Engineer: A lone tryptophan sits among the hydrophobic residues of this site on NusG, the transcription antitermination protein from Edaphobacter. The target sequence is: MTQTDTMQNLGLKPHWYVAYTLPRHEKSIADRLIHQDVETYLPLYSSVRKWNRRLVEIELPLFPGYVFVKMVITDKVRVLSHPGLIRLVGFNGNATALPDGEVERLRSILGVWKAEPYPFLTAGKQIRVKSGPFANVEGRIVRRKGKMRLIVSLELIQRSILLEMDAFEAQLAS

The starting minibinder is: EKVIDIDVTDEDYEELIEYGGSYASELYERFKKKLKEDGEDEEEIEEIAQFMANLLLAAAYAEARR

Here is the predicted structure of the unmutated complex.
């Protein structure tokens, strides 16, 4: 990065950050941020729960307590003013930007496959996509029900997700 | 520890977009051969190759919808 690029990036380049929220406030916080023109991403997954002996489908945050926010860091005071938003995830009191492209890659794979939370995974056989629409996607594969599944991990928040790839596997088998 | 790279050409993606599952099956056979040559566990080769082909087919569908 050149010296000119560094000066141009002093608070002018937006990055994705993670906002840590009160439990069950993720949807309301995301909605308020969106209405204030803050680029926001709250990935959800469908969960089937038993309610009075009936099955009910609900949408839950894929990463409970976390909302993704794209902003220039100089906007953090305005963003942190929202009730129920506790802090920006970071290190030594400083918010940490997610690596460029990481949220976009996550959105891309979640646009195709459903996912569910999975215990944080840091070991196992690793895959890496080198080219195409999923270029630079990395994850680990695990065997589940006789098939390989992709586990994607977010190191900053120490969370993983399992991709439910059954619908797409049916297309291949045809 | 070995990382499995999933790498194909732009032409492979074009064929996946055009022909879908039938071309994915050809990639599956290509991946099985490569995994065997790389010394992967024989019991896992078919499952890993199928995973790789499925992932690329999904990527082709994502590209086609853009």
């Amino acid at each position: 990065m050149t010296q000119t690029d560094t000066m141009q990036n002093l608070g002018l380049k937006p990055h994705w950050y993670v906002a840590y929220t009160l439990p069950r406030h993720e949807k309301s916080i995301a909605d308020r941020l969106i209405h204030q023109d803050v680029e926001t991403y709250l990935p959800l997954y469908s969960s089937v729960r038993k309610w009075n002996r009936r099955l009910v489908e609900i949408e839950l945050p894929l990463f409970p307590g976390y909302v993704f926010v794209k902003m220039v860091i100089t906007d953090k005071v305005r963003v942190l003013s929202h009730p129920g938003l506790i802090r920006l995830v970071g290190f030594n009191g400083n918010a940490t930007a997610l690596p460029d492209g990481e949220v976009e890659r996550l959105r891309s794979i979640l646009g195709v496959w459903k996912a569910e939370p999975y215990p944080f995974l840091t070991a196992g056989k690793q895959i890496r996509v080198k080219s195409g629409p999923f270029a630079n996607v990395e994850g680990r594969i695990v065997r589940r029900k006789g098939k390989m599944r992709l586990i994607v991990s977010l190191e900053l928040i120490q969370r993983s997700i399992l991709l439910e790839m059954d619908a797409f596997e049916a297309q291949l088998a045809s | 520890e070995k990382v499995i790279d999933i790498d194909v050409t732009d032409e492979d993606y074009e064929e996946l977009i055009e022909y879908g599952g039938s071309y994915a099956s050809e990639l599956y056979e290509r991946f099985k051969k490569k995994l065997k040559e790389d010394g992967e566990d024989e019991e896992e080769i078919e499952e890993i190759a199928q995973f790789m082909a499925n992932l690329l087919l999904a990527a082709a569908y994502a590209e086609a919808r853009r």

Analyst: All structures and binding outcomes here are computed, not measured. Residues numbered above 100 are the target's; the rest are the binder's. The binder's first strand pairs with target Gln126 to Lys130, and its third helix lies across Trp113 and nearby hydrophobic residues.

Engineer: What about p.Asp5Ser + p.Glu47Leu + p.Ala59Lys + p.Glu63Arg? Asp5 and Glu47 form salt bridges with target Arg128 and Arg143; Ala59 and Glu63 touch Pro133.

Analyst: Predicted binding is much weaker, with no reliable placement of the binder. Removing acids and adding bases probably suits this basic surface poorly.

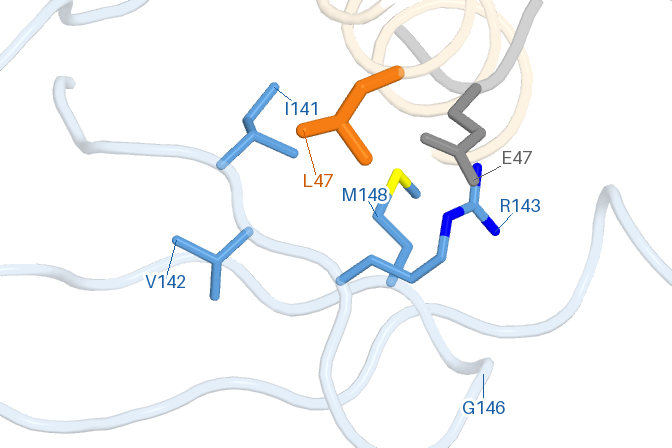
Binder edit p.Glu47Leu near target Arg143 and Met148, with the old side chain gray, the new one orange and target residues blue. Here and below, any dashes link polar atoms that lie close in one sampled model; the text goes by what most predictions agree on, which may be fewer bonds.

Engineer: And p.Val3Ile + p.Leu55Ile? Strand residue Val3 rests against target Gln126 and Arg128, helix residue Leu55 against Trp113, Val129 and Phe134.

Analyst: This candidate comes out ahead in the prediction and becomes the running best. Ile3 keeps the same partners, while Ile55 meets Trp113, Ile127 and Met165. Its different branching may fit better, but neither edit is isolated.

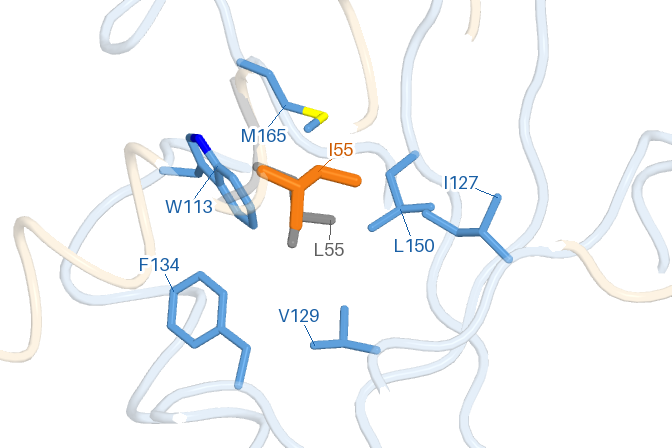
p.Leu55Ile among target Trp113, Ile127 and Met165.

Engineer: What does p.Lys34Gln + p.Asn54Ile do? Lys34 has no stable target contact; Asn54, on the third helix, touches target Glu169.

Analyst: Predicted binding is essentially unchanged, so neither is kept. Ile54 still touches Glu169, apparently finding no new hydrophobic partner here.

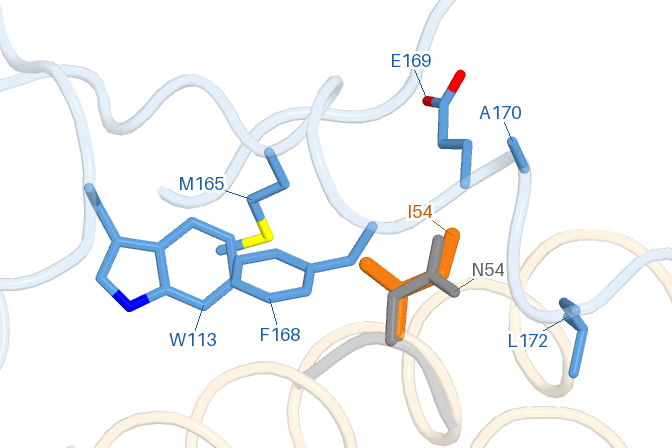
p.Asn54Ile near target Met165 and Glu169.

Engineer: How about p.Asp7Tyr + p.Glu47Met + p.Gln50Gly + p.Phe51Trp? Asp7 touches target Lys130, Glu47 pairs with Arg143, Gln50 meets Leu172, and Phe51 nestles among Ile127, Ile141, Met148 and Met165.

Analyst: It falls far behind in the prediction, without a trustworthy complex. Tryptophan may overfill that pocket, and the Glu47 charge is gone too.

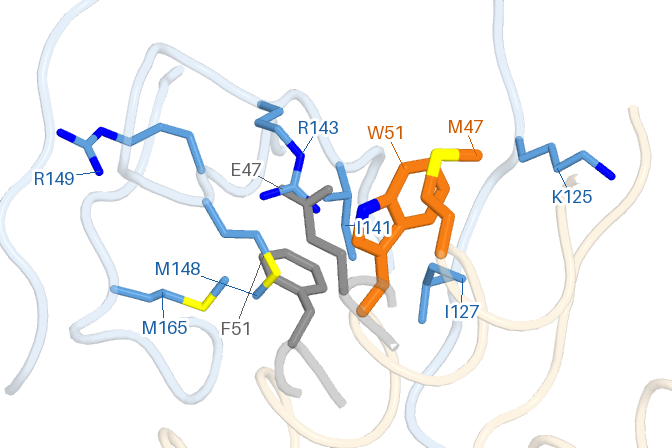
p.Phe51Trp + p.Glu47Met beside target Ile127, Arg143 and Met148.

Engineer: Consider p.Ile6Val + p.Ala24Arg + p.Ser25Asn + p.Ile55Phe. Strand residue Ile6 contacts target Ile127 and Val129, second-helix Ala24 and Ser25 graze Leu172, and Ile55 meets Trp113, Ile127 and Met165.

Analyst: The set is expected to reduce affinity sharply. Val6 keeps the strand pairing but loses Val129; Phe55 trades Ile127 and Met165 for Leu150. The ring may displace the helix.

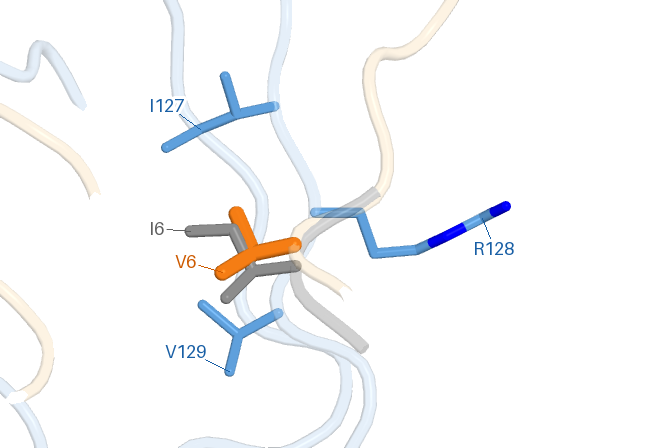
p.Ile6Val against target Ile127, Arg128 and Val129.

Engineer: What of p.Ile3Ser + p.Asn54Ser? Ile3 lies on target Gln126 and Arg128, Asn54 on Glu169.

Analyst: It comes out level in the prediction and is not kept. Ser3 hydrogen-bonds to Arg128, perhaps offsetting lost bulk, and Ser54 touches Phe168 and Glu169.

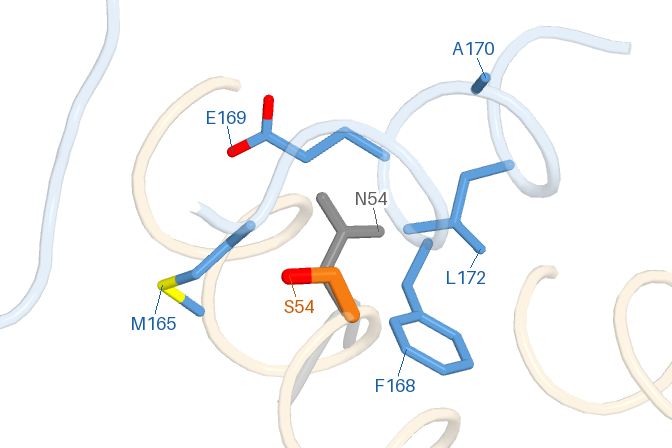
p.Asn54Ser beside target Phe168 and Glu169.

Engineer: And p.Ile6Val + p.Ser25Pro + p.Gln50Ala + p.Ala58Gly? Ile6 contacts target Ile127 and Val129, Ser25 and Gln50 lie by Leu172, and Ala58 meets Trp113 and Phe168.

Analyst: Predicted binding is weaker. Val6 loses Ile127, and Ala50 and Gly58 only brush the target. Thinner packing could explain it, as could proline disturbing the second helix.

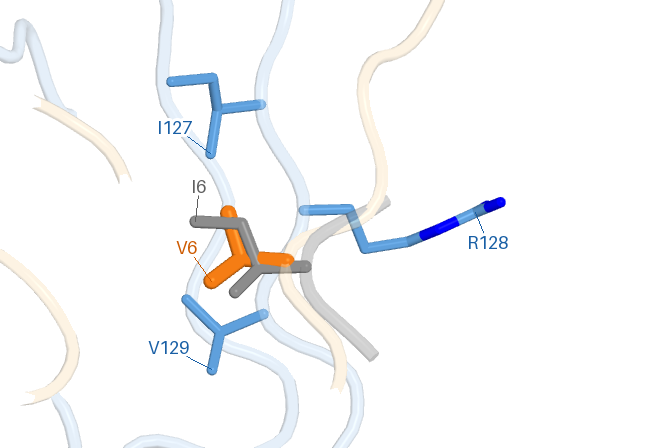
p.Ile6Val beside target Ile127 and Val129.

Engineer: Take p.Ser25Lys + p.Phe51Leu + p.Asn54Ile + p.Ala58Gly. Ser25 grazes target Leu172, Phe51 occupies the pocket by Ile127 and Met165, Asn54 touches Glu169, and Ala58 meets Trp113 and Phe168.

Analyst: Predicted binding is stronger, making this the running best. Leu51 stays in the pocket, Ile54 reaches Trp113, Met165 and Leu172 as well as Glu169, and Lys25 rests on Leu172. Binder Gly21 gains a backbone hydrogen bond to Gln171. Ile54 brought no gain earlier, so smaller neighbours at 51 and 58 may let it settle closer.

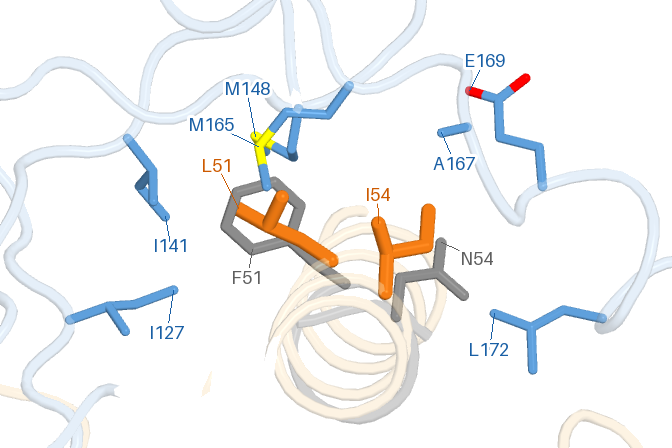
p.Phe51Leu + p.Asn54Ile near target Ile127, Met165 and Leu172.

Engineer: How does p.Ile6Trp + p.Gly20Ser + p.Lys25Leu + p.Ile48Met fare? Ile6 contacts target Ile127 and Val129, loop residue Gly20 skims Gln171, Lys25 touches Leu172, and helix residue Ile48 covers Ile141 and Met148.

Analyst: It comes out far behind in the prediction. Trp6 keeps the strand pairing, but Met48 loses Ile141, Ile54 loses Trp113 and Leu172, and the Gly21 bond disappears. Added bulk may lever the helices away.

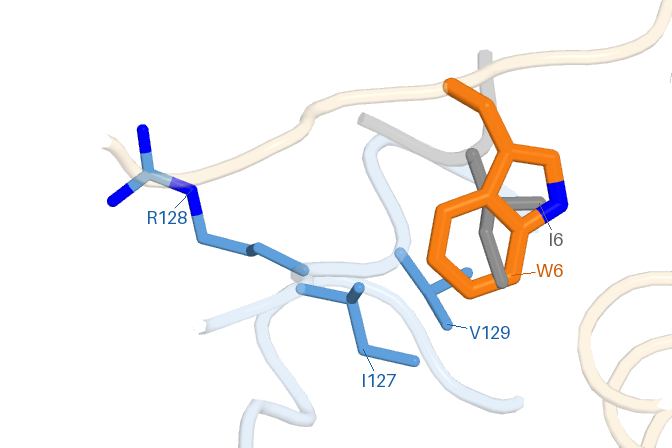
p.Ile6Trp against target Ile127, Arg128 and Val129.

Engineer: What about p.Glu1Trp + p.Ile6Gln + p.Tyr13Trp + p.Glu63Val? Glu1 hydrogen-bonds to target Gly124, Ile6 pairs with Arg128 and Lys130, and Tyr13 and Glu63 meet the Ser131 to Pro133 loop.

Analyst: A large drop in affinity is expected. Trp13 and Val63 retain their loop contacts, but the strand slips register and Asp5 loses its Arg128 salt bridge. Polar Gln6 plausibly fails as a hydrophobic anchor.

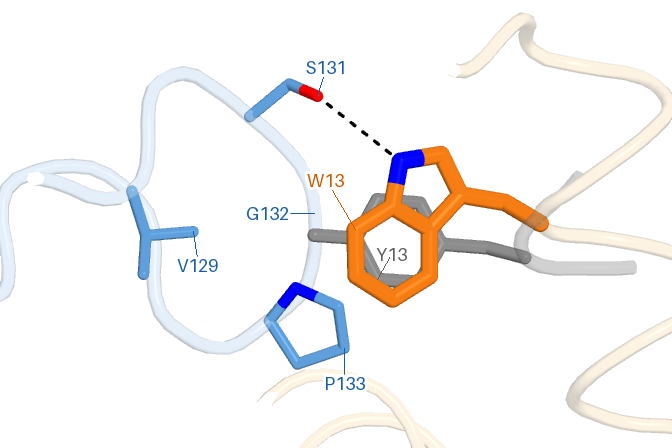
p.Tyr13Trp beside target Ser131, Gly132 and Pro133.

Engineer: And p.Ile3Gly + p.Ile6Val + p.Glu47Leu + p.Ala53Leu? Ile3 and Ile6 lie along the target strand, Glu47 pairs with Arg143, and Ala53 touches Leu172.

Analyst: This one trails in the prediction. Val6 and Leu53 keep their partners, but Gly3 hardly reaches the target and Leu47 cannot form the salt bridge. Either loss could contribute.

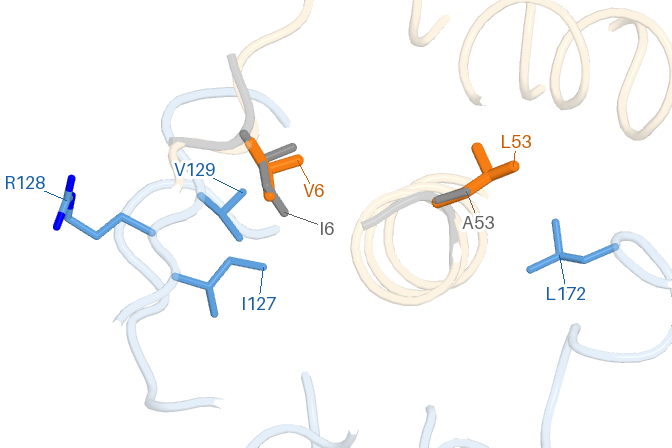
p.Ile6Val + p.Ala53Leu with target Ile127, Val129 and Leu172.

Engineer: What happens with p.Val8Ile + p.Gly20Leu + p.Glu44Arg + p.Tyr61Lys? Val8's backbone bonds to target Ser131, Gly20 skims Gln171, Glu44 pairs with Lys125, and Tyr61 rests on Phe168.

Analyst: Predicted binding is far weaker, and no dependable arrangement emerges. Arg44 may repel Lys125, while Lys61 gives up aromatic packing.

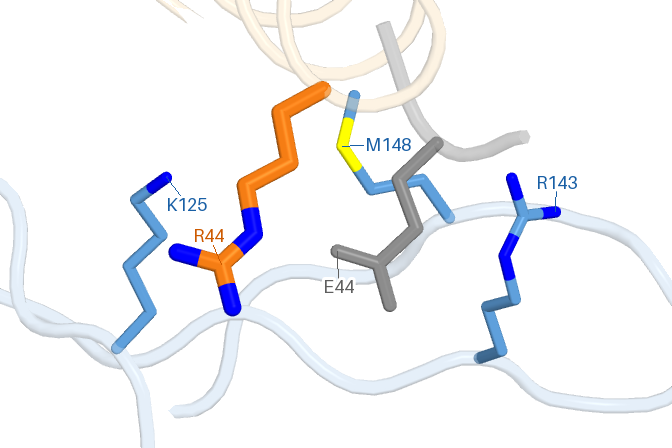
p.Glu44Arg near target Lys125, Arg143 and Met148.

Engineer: Consider p.Val8Pro + p.Glu40Lys + p.Glu44Leu + p.Ile54Trp. Val8 bonds to target Ser131, both glutamates pair with Lys125, and Ile54 spans Trp113, Met165, Glu169 and Leu172.

Analyst: These are expected to reduce affinity greatly. Pro8 keeps its bond, but the Lys125 salt bridges vanish and Trp54 shifts from Trp113 toward Met148 and Asp166. Charge and size may both matter.

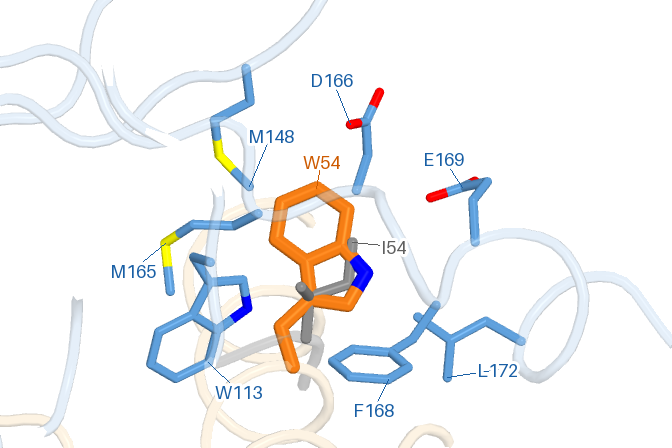
p.Ile54Trp among target Trp113, Met148, Met165 and Asp166.

Engineer: How about p.Ile55Leu + p.Ala62Leu? Ile55 now touches target Ile127, and Ala62, near the helix end, touches Phe134.

Analyst: The prediction shows little difference, so the running best stands. Leu55 meets Trp113, Leu150 and Met165, and Leu62 adds Ser108 and Val112. The wider contacts don't explain the tie.

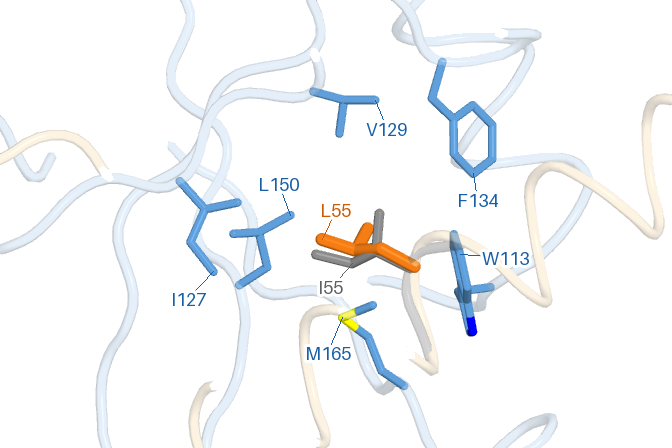
p.Ile55Leu among target Trp113, Leu150 and Met165.

Engineer: And p.Asp5Glu + p.Lys25Ser + p.Ile54Asn + p.Ile55Leu? Asp5 pairs with target Arg128, Lys25 touches Leu172, Ile54 spans Trp113 to Leu172, and Ile55 meets Ile127.

Analyst: It comes out behind in the prediction. Glu5 pairs with both Arg128 and Lys130, but Ser25 leaves Leu172 and Asn54 makes only glancing contact. Leu55 was just tolerated, so lost packing at 25 and 54 seems the likelier cause.

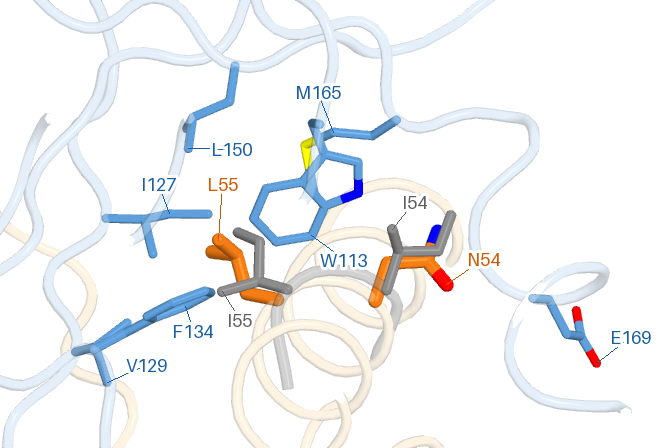
p.Ile55Leu + p.Ile54Asn near target Trp113, Met165 and Glu169.

Engineer: What of p.Glu47Asp + p.Ile48Leu? Glu47 pairs with target Arg143, and Ile48 covers Ile141 and Met148.

Analyst: Predicted binding holds about steady, and neither is kept. Asp47 preserves the salt bridge, suggesting charge matters more than length. Leu48 keeps Met148 but loses Ile141.

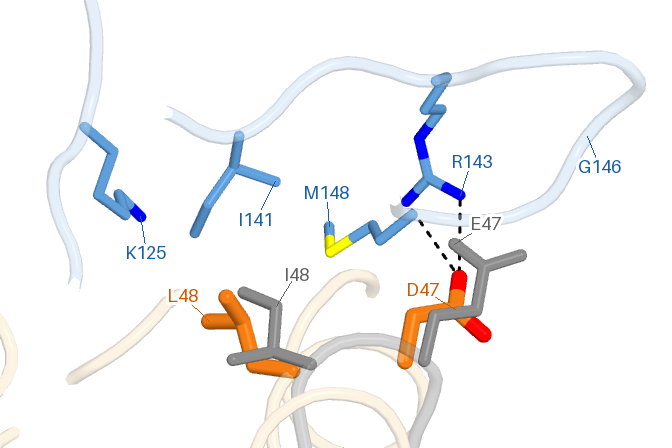
p.Glu47Asp + p.Ile48Leu beside target Ile141, Arg143 and Met148.

Engineer: Which design is best overall?

Analyst: The one carrying p.Val3Ile + p.Ser25Lys + p.Phe51Leu + p.Asn54Ile + p.Leu55Ile + p.Ala58Gly, with a confidently modelled interface and much stronger predicted binding than the start: EKIIDIDVTDEDYEELIEYGGSYAKELYERFKKKLKEDGEDEEEIEEIAQLMAIILLGAAYAEARR

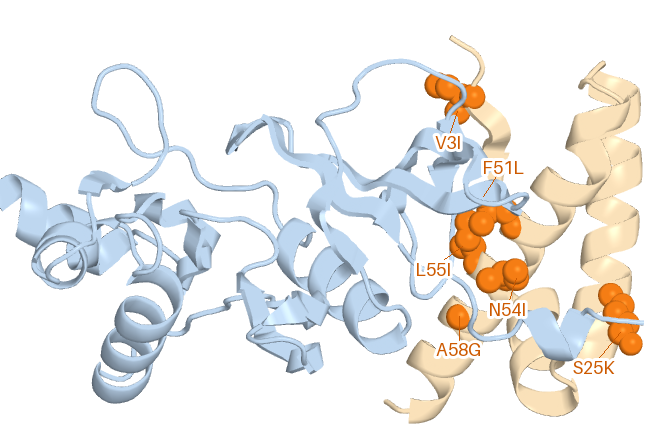
The whole final complex, target pale blue and binder pale orange, with side chains that differ from the start as orange spheres.

Engineer: So what does this target want?

Analyst: The predictions favor a binder strand paired with target Gln126 to Lys130 and anchored by Ile6, with Tyr13 on the adjoining loop. They favor medium aliphatic side chains at 48, 51, 54 and 55 over the hydrophobic patch, alongside Gly58 and a long side chain at 25 reaching Leu172. Acids belong at 5, 40, 44 and 47, facing Arg128, Lys125 and Arg143. Candidates that remove those charges, or introduce large aromatics at 6, 51, 54 or 55, fall behind in the prediction, though always with other edits present.